The starting design is a nanobody that sits across strands and a neighboring helix of the energy transducer TonB from Xanthomonas.

Target sequence: MDVLPIEMAEYRKVSQPNYLREARDAGEQGIVIVRVLVDELGYPKGLKVMRSTAGQLLTAEALRAISTWQFKPAMRNGNAVKGALLVPIYFFLDGMPPSLKQWRSMGGSQRPDA

Starting nanobody: QVQLQESGGGLVQAGGSLRLSCAASGSIISDYSMGWYRQAPGKQRELVAHSLQYGRTHYADSVKGRFTISRDNAKNTVYLQMNSLKPEDTAVYYCNADGFVDPDRVGDYWGQGTQVTVSS

Residues are numbered sequentially along each chain, without an antibody scheme. The binder's Ser33 in CDR1, framework Tyr37 and His50 in CDR2 gather around target Lys45. CDR2 also reaches the helix, while CDR3 lays Phe100 across the strands and pairs two aspartates with target Lys82. All structures and effects on binding described here are computed estimates, and none has been tested by experiment.

What do S33W and F100M do together? Ser33 hydrogen-bonds to the backbone of target Lys45, and Phe100 covers target Arg35 to Leu37 and Gly46 to Lys48. The mutant comes out far behind the start in the prediction, with no reliable placement. Tryptophan may crowd Lys45, or methionine may be a poor substitute for a flat ring.

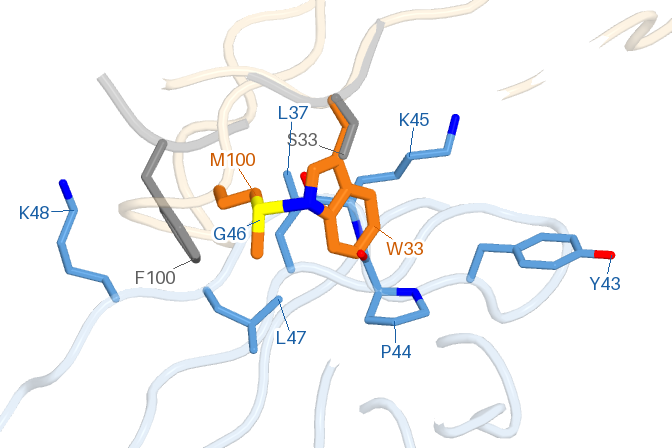
S33W and F100M laid onto the earlier pose near target Lys45 and Leu37, with old side chains gray, new ones orange and target residues blue. Dashes in these pictures mark polar contacts in a single prediction; the text follows the consensus of the predictions, so the two can differ.

How does F100N with V106Y fare, given that both original side chains rest on target Leu37? By the model, this mutant is far less likely to bind. No dependable pose emerges, so the cause is uncertain, though a small polar asparagine would probably leave much of the strand surface uncovered.

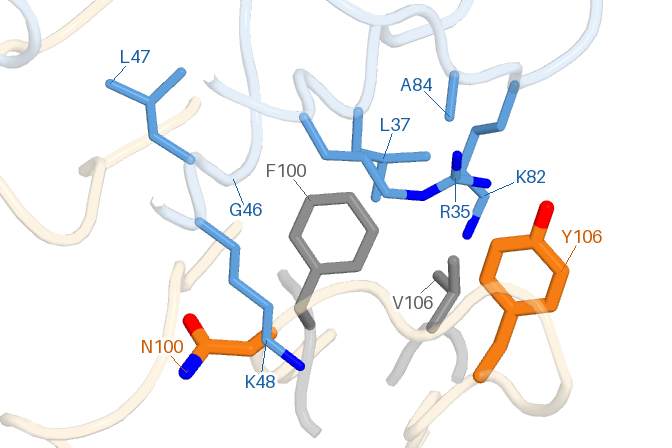
F100N and V106Y beside target Arg35, Leu37 and Lys48.

Gly99 in CDR3 only grazes target Leu37, Lys45 and Gly46, so what does G99S do? It puts the mutant far behind in the prediction, without a settled binding mode. There may be no room for a side chain, or the loop may need a backbone shape that glycine adopts most easily.

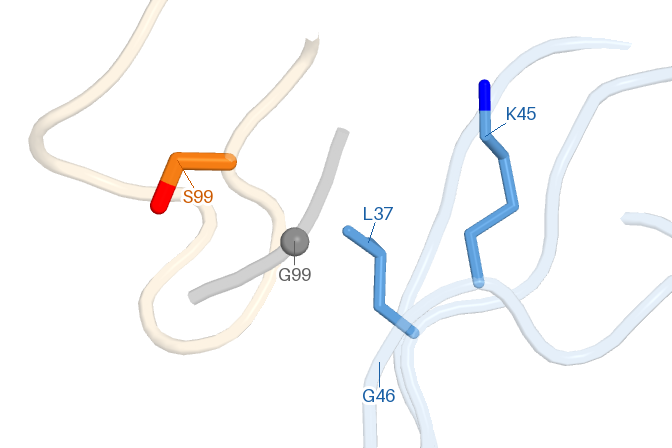
G99S near target Leu37, Lys45 and Gly46.

What follows from H58N and F100W, where His58 leans on target Tyr43 and Phe100 spans the strands? The mutant comes out ahead in the prediction and becomes the incumbent, the design on which further mutations are made. Asn58 still meets Tyr43. Trp100 keeps the phenylalanine's contacts, reaches target Ala84 and adds hydrogen bonding to the target backbone at Arg35 and Gly46. Its larger ring and polar NH plausibly explain the gain, although Asn58 may share the credit.

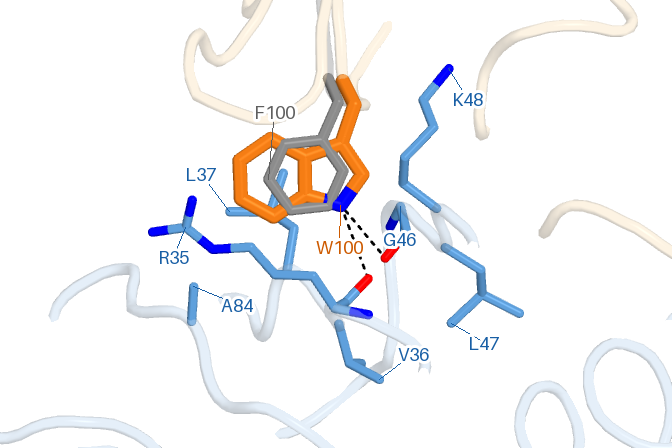
F100W among target Arg35, Leu37, Gly46 and Ala84.

What happens with Q53F, at a CDR2 glutamine that hydrogen-bonds to the backbone of target Leu47? The model finds binding much less likely than for the incumbent and cannot place the mutant reliably. Phenylalanine has no polar group to offer the strand's backbone, which may be the trouble.

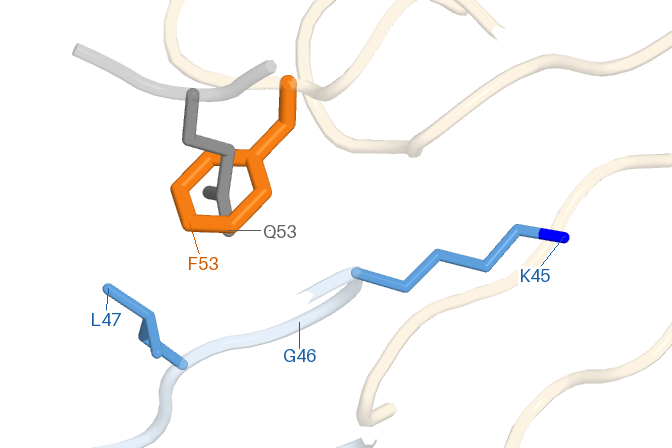
Q53F alongside target Lys45, Gly46 and Leu47.

And Q53H, which replaces the same partner of target Leu47? This mutant also falls far behind in the prediction, its pose unresolved. Histidine can form hydrogen bonds, so polarity alone seems insufficient. The site may need the reach and slim shape of glutamine, which neither ring reproduces.

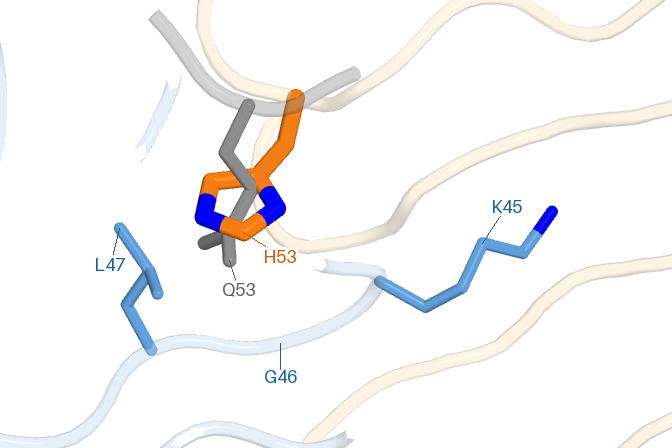
Q53H alongside target Lys45, Gly46 and Leu47.

How do R56K and N58Y compare with the incumbent? Arg56 touches target Tyr43 and Thr68 and hydrogen-bonds to Gln70 and the backbone of Ser67 and Trp69, while Asn58 touches Tyr43. The pair comes out behind in the prediction. Lys56 retains only the Thr68 contact, and Tyr58 stays against Tyr43 while bonding to the Thr68 backbone. That new bond may not make up for the arginine's lost network.

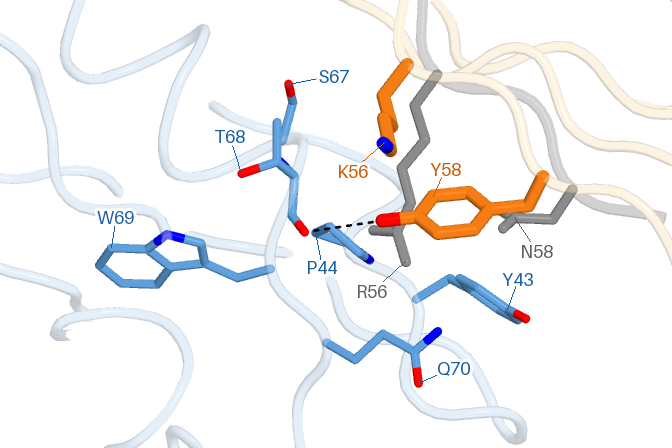
R56K and N58Y near target Tyr43 and Ser67 to Gln70.

Asp98 lies against target Lys45 and forms a salt bridge with Lys82, so what comes of D98Q? The mutant is more likely to bind, by the model, and takes over as incumbent. Gln98 keeps the Lys45 contact, but the bridge disappears, as does one between binder Asp104 and target Arg35. The contacts do not explain the gain. Possibly a neutral amide costs less to withdraw from water than a carboxylate.

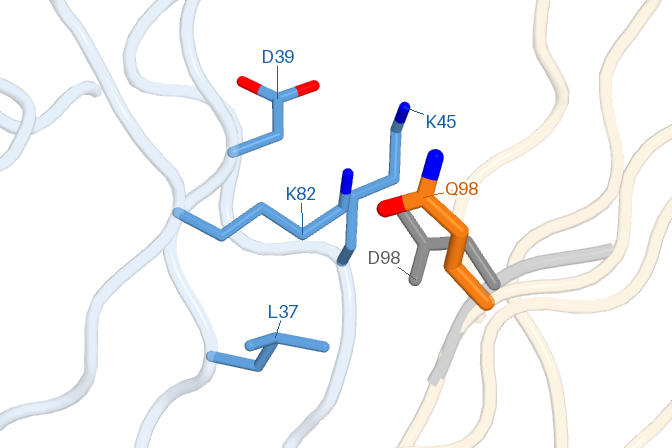
D98Q among target Leu37, Asp39, Lys45 and Lys82.

What about Q98E with W100F, where Gln98 touches target Lys45 and Trp100 bonds to the backbone of both strands? The prediction puts this mutant behind. Glu98 forms salt bridges with target Lys45 and Lys82, but Phe100 lacks the tryptophan's hydrogen bonds and Ala84 contact, and binder Pro103 loses its backbone bond to target Arg35. These losses may outweigh the bridges, or the charge itself may be costly.

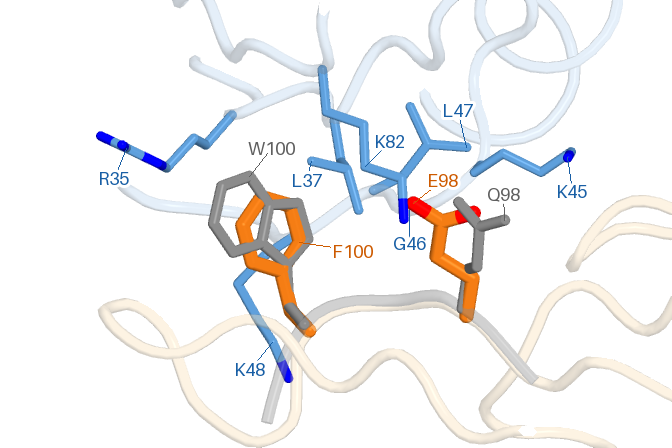
Q98E and W100F with target Arg35, Lys45, Gly46 and Lys82.

Where do Q98A and W100I lead, replacing the same neighbor of target Lys45 and the same strand-covering ring? Binding becomes less likely, by the model. Ala98 still touches Lys45, though binder His50 no longer packs there. Ile100 makes no backbone hydrogen bonds and misses target Leu47 and Ala84, suggesting that hydrophobicity alone cannot replace a broad ring.

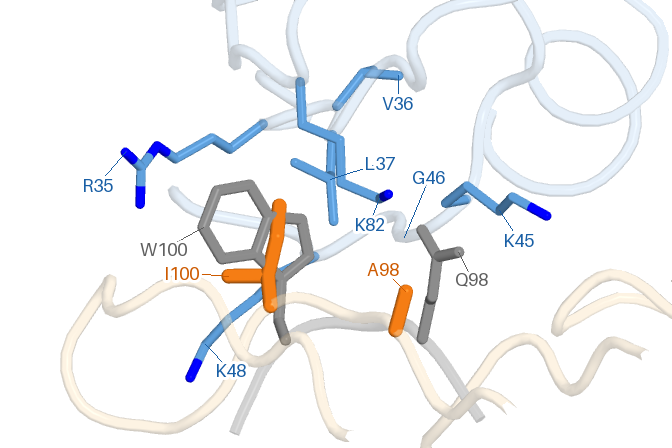
Q98A and W100I with target Arg35, Leu37, Lys45 and Lys48.

What is the effect of H50Y with D108Y? His50 rests on target Tyr43 and hydrogen-bonds to Lys45, and Asp108 forms a salt bridge with target Lys82. The mutant lands far behind in the prediction and has no trustworthy pose. Crowding near Lys45 and loss of the charge pair are both plausible causes.

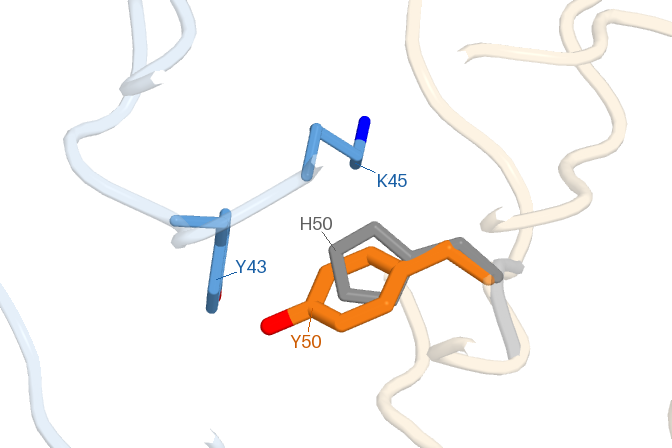
H50Y laid onto the earlier pose beside target Tyr43 and Lys45.

How does Q98Y do, putting a ring where glutamine meets target Lys45? It comes out behind the incumbent in the prediction. Tyr98 touches target Leu37, Lys45 and Lys82, and binder Asp104 regains its bridge to Arg35. However, binder Trp100 loses contact with Val36 and binder Asp108 loses its bridge to Lys82, so the added bulk may disturb its neighbors.

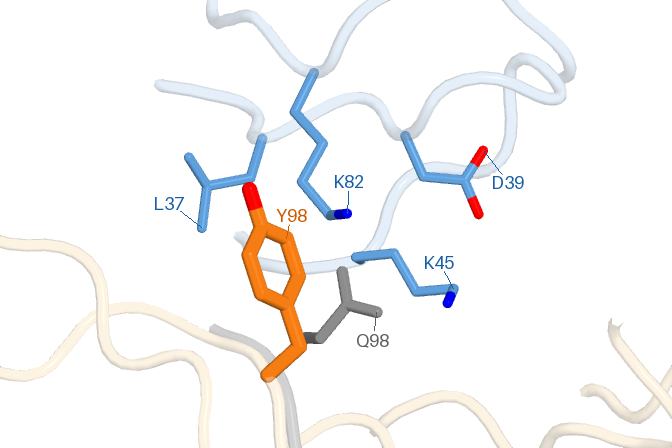
Q98Y among target Leu37, Asp39, Lys45 and Lys82.

What if H50Y is paired with R56Y? His50 contacts target Tyr43 and Lys45, while Arg56 hydrogen-bonds along target Thr68 to Gln70. The model makes this mutant far less likely to bind and finds no convincing placement. A second large setback involving Tyr50 casts suspicion on it, though neither mutant isolates it.

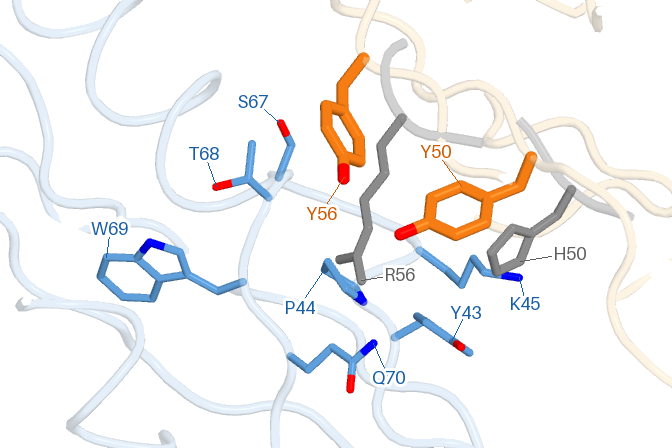
H50Y and R56Y near target Tyr43, Lys45 and Thr68.

What does Q98E do alone, adding charge at the glutamine beside target Lys45 with little change in shape? The mutant comes out behind in the prediction. Yet Glu98 bridges to target Lys45 and Lys82, binder Asn58 gains a hydrogen bond to Tyr43, and binder Asp104 pairs with Arg35. These contacts do not account for the result. With both acids trailing glutamine, the cost of partly burying a negative charge near target Asp39 is a reasonable guess.

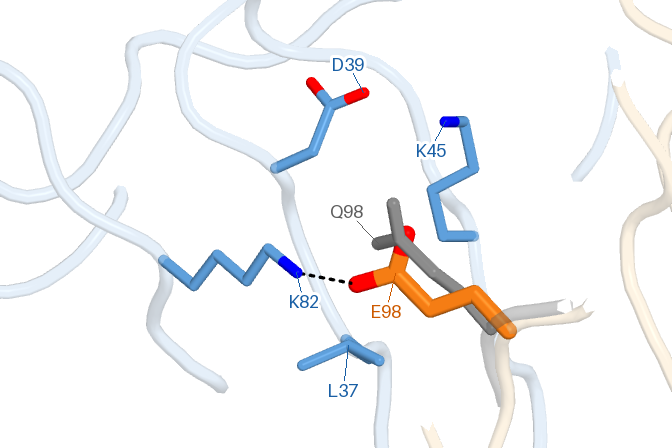
Q98E among target Leu37, Asp39, Lys45 and Lys82.

How do N58G and V106R fare, where Asn58 touches target Tyr43 and Val106 touches target Leu37? The prediction is about level, and the incumbent stays. Gly58 makes no lasting contact, while Arg106 lies against Leu37 and target Gly83. Binder Asp104 gains its Arg35 bridge, and binder His50 stops packing against Lys45. Both positions may be tolerant, or gains and losses may cancel.

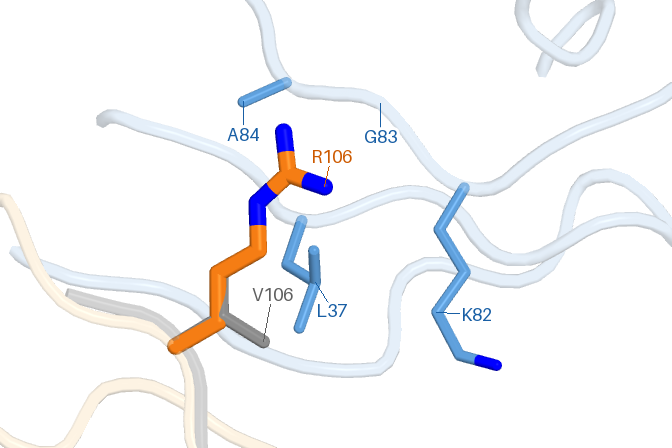
V106R near target Leu37, Lys82, Gly83 and Ala84.

What results from S33H, R56Y and W100Y? All three original residues bond to the target's backbone: Ser33 at Lys45, Arg56 at Thr68 and Trp69, and Trp100 at Arg35 and Gly46. Binding is far less likely, by the model, and the pose is uncertain. Several of those bonds may be lost at once, and no single mutation can be blamed.

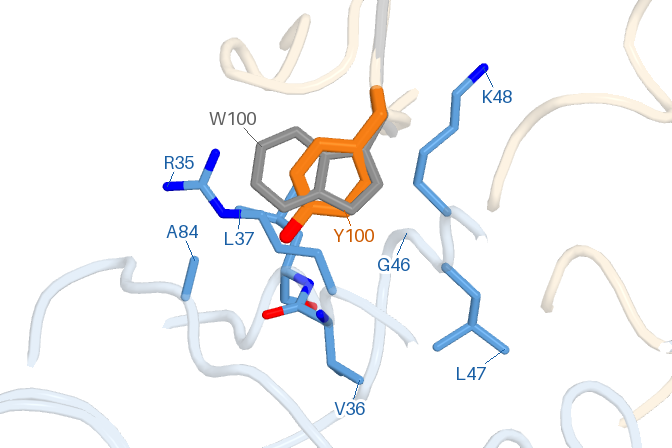
W100Y laid onto the earlier pose over target Arg35, Leu37 and Gly46.

What about S33D with W100K, which puts charges in place of the serine at target Lys45 and the tryptophan on the strands? This mutant ends far behind in the prediction, with no clear docking arrangement. Lysine probably cannot reproduce the ring's broad packing, and aspartate may fit the serine's site poorly despite the positive charge nearby.

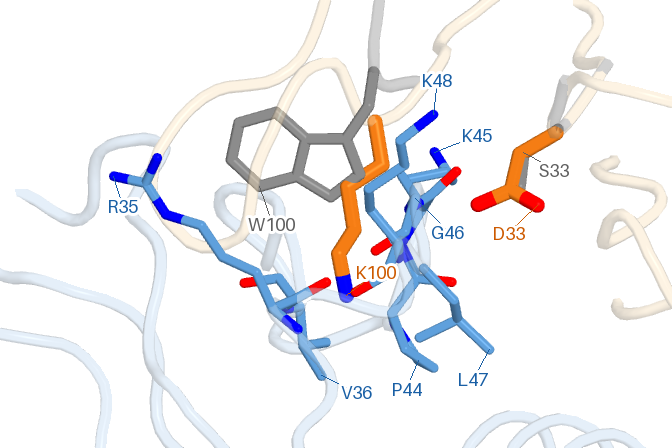
S33D and W100K laid onto the earlier pose near target Arg35, Lys45 and Lys48.

How does CDR2 respond to H50Y, Y54N and N58G? His50 meets target Tyr43 and Lys45, Tyr54 lies on target Leu47, Leu63 and Ser67, and Asn58 touches Tyr43. The model rates the mutant much less likely to bind and leaves its position in doubt. Tyr50 is again a suspect, but removing the ring that covers two leucines could also be costly.

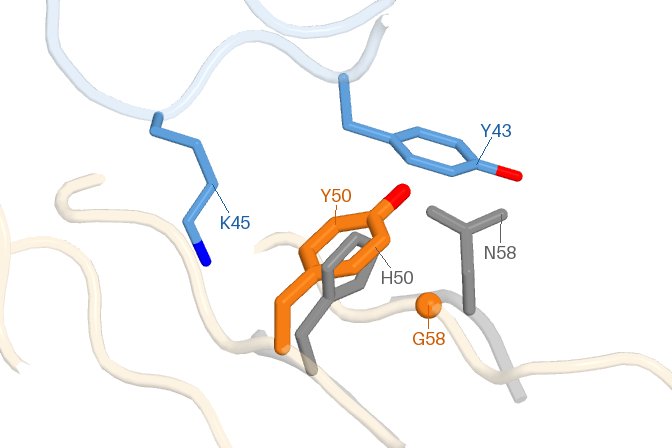
H50Y and N58G beside target Tyr43 and Lys45.

What do R56P, P103G and R105G do together? Arg56 touches target Tyr43 and bonds along Thr68 to Gln70. Pro103 rests on target Lys48 and Met50 and bonds through its backbone to Arg35, while Arg105 has no steady partner on the target. The mutant comes out ahead in the prediction and becomes the incumbent. Pro56 fits against target Ser67 and Thr68 without the arginine's hydrogen bonds, and binder Tyr54 loses its Ser67 contact. Neither glycine holds on to the target, but binder Asp104 between them gains a salt bridge with Arg35. Proline may stiffen CDR2, or the glycines may let Asp104 turn toward the target; their shares cannot be separated.

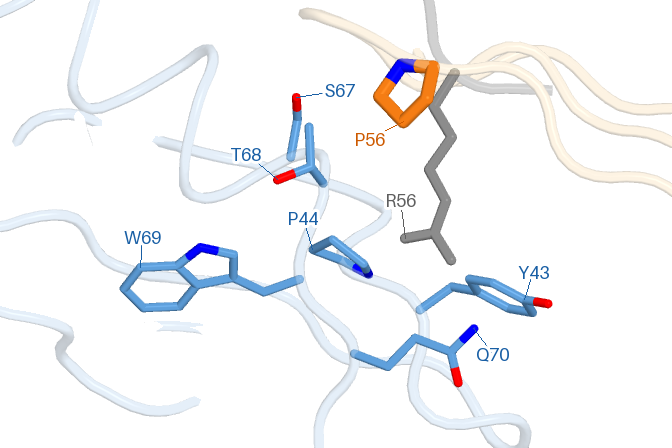
R56P near target Tyr43 and Ser67 to Gln70.

This last incumbent is the best design overall and stands far ahead of the start in the prediction, with a confidently modeled interface. It carries R56P, H58N, D98Q, F100W, P103G and R105G.

Final nanobody: QVQLQESGGGLVQAGGSLRLSCAASGSIISDYSMGWYRQAPGKQRELVAHSLQYGPTNYADSVKGRFTISRDNAKNTVYLQMNSLKPEDTAVYYCNAQGWVDGDGVGDYWGQGTQVTVSS

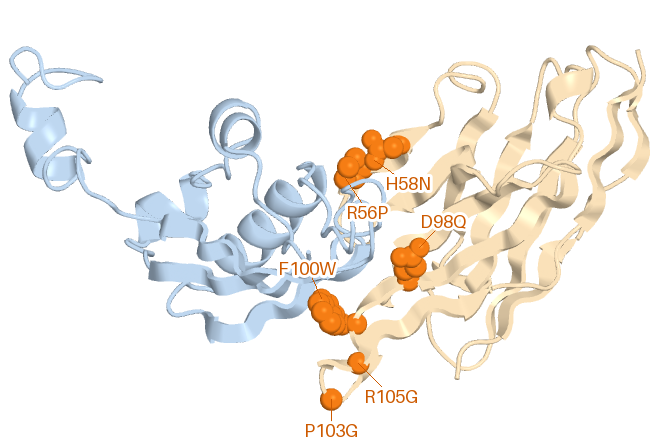
The final complex, with the target pale blue, the binder pale orange and side chains that differ from the start as orange spheres.

Against this target, the predictions favor a broad aromatic side chain at binder position 100, preferably tryptophan, which covers the strands and bonds to their backbone. Around target Lys45 they favor a small Ser33, His50, a glycine at 99 and a neutral Gln98, with Tyr37 supplying a further hydrogen bond. Gln53 reaches the backbone of target Leu47, Tyr54 covers the nearby leucines, and binder Asp104 and Asp108 pair with target Arg35, Lys48 and Lys82. Binder positions 56, 58, 103, 105 and 106 appear to allow some variation.

The clearest things to avoid, each tested alone, are phenylalanine or histidine at 53, serine at 99, and an acid or tyrosine at 98. Evidence from combined mutations also argues against tyrosine at 50, larger or charged residues at 33, and smaller side chains at 100. The predictions favor a close fit to the target's backbone more consistently than they favor extra salt bridges.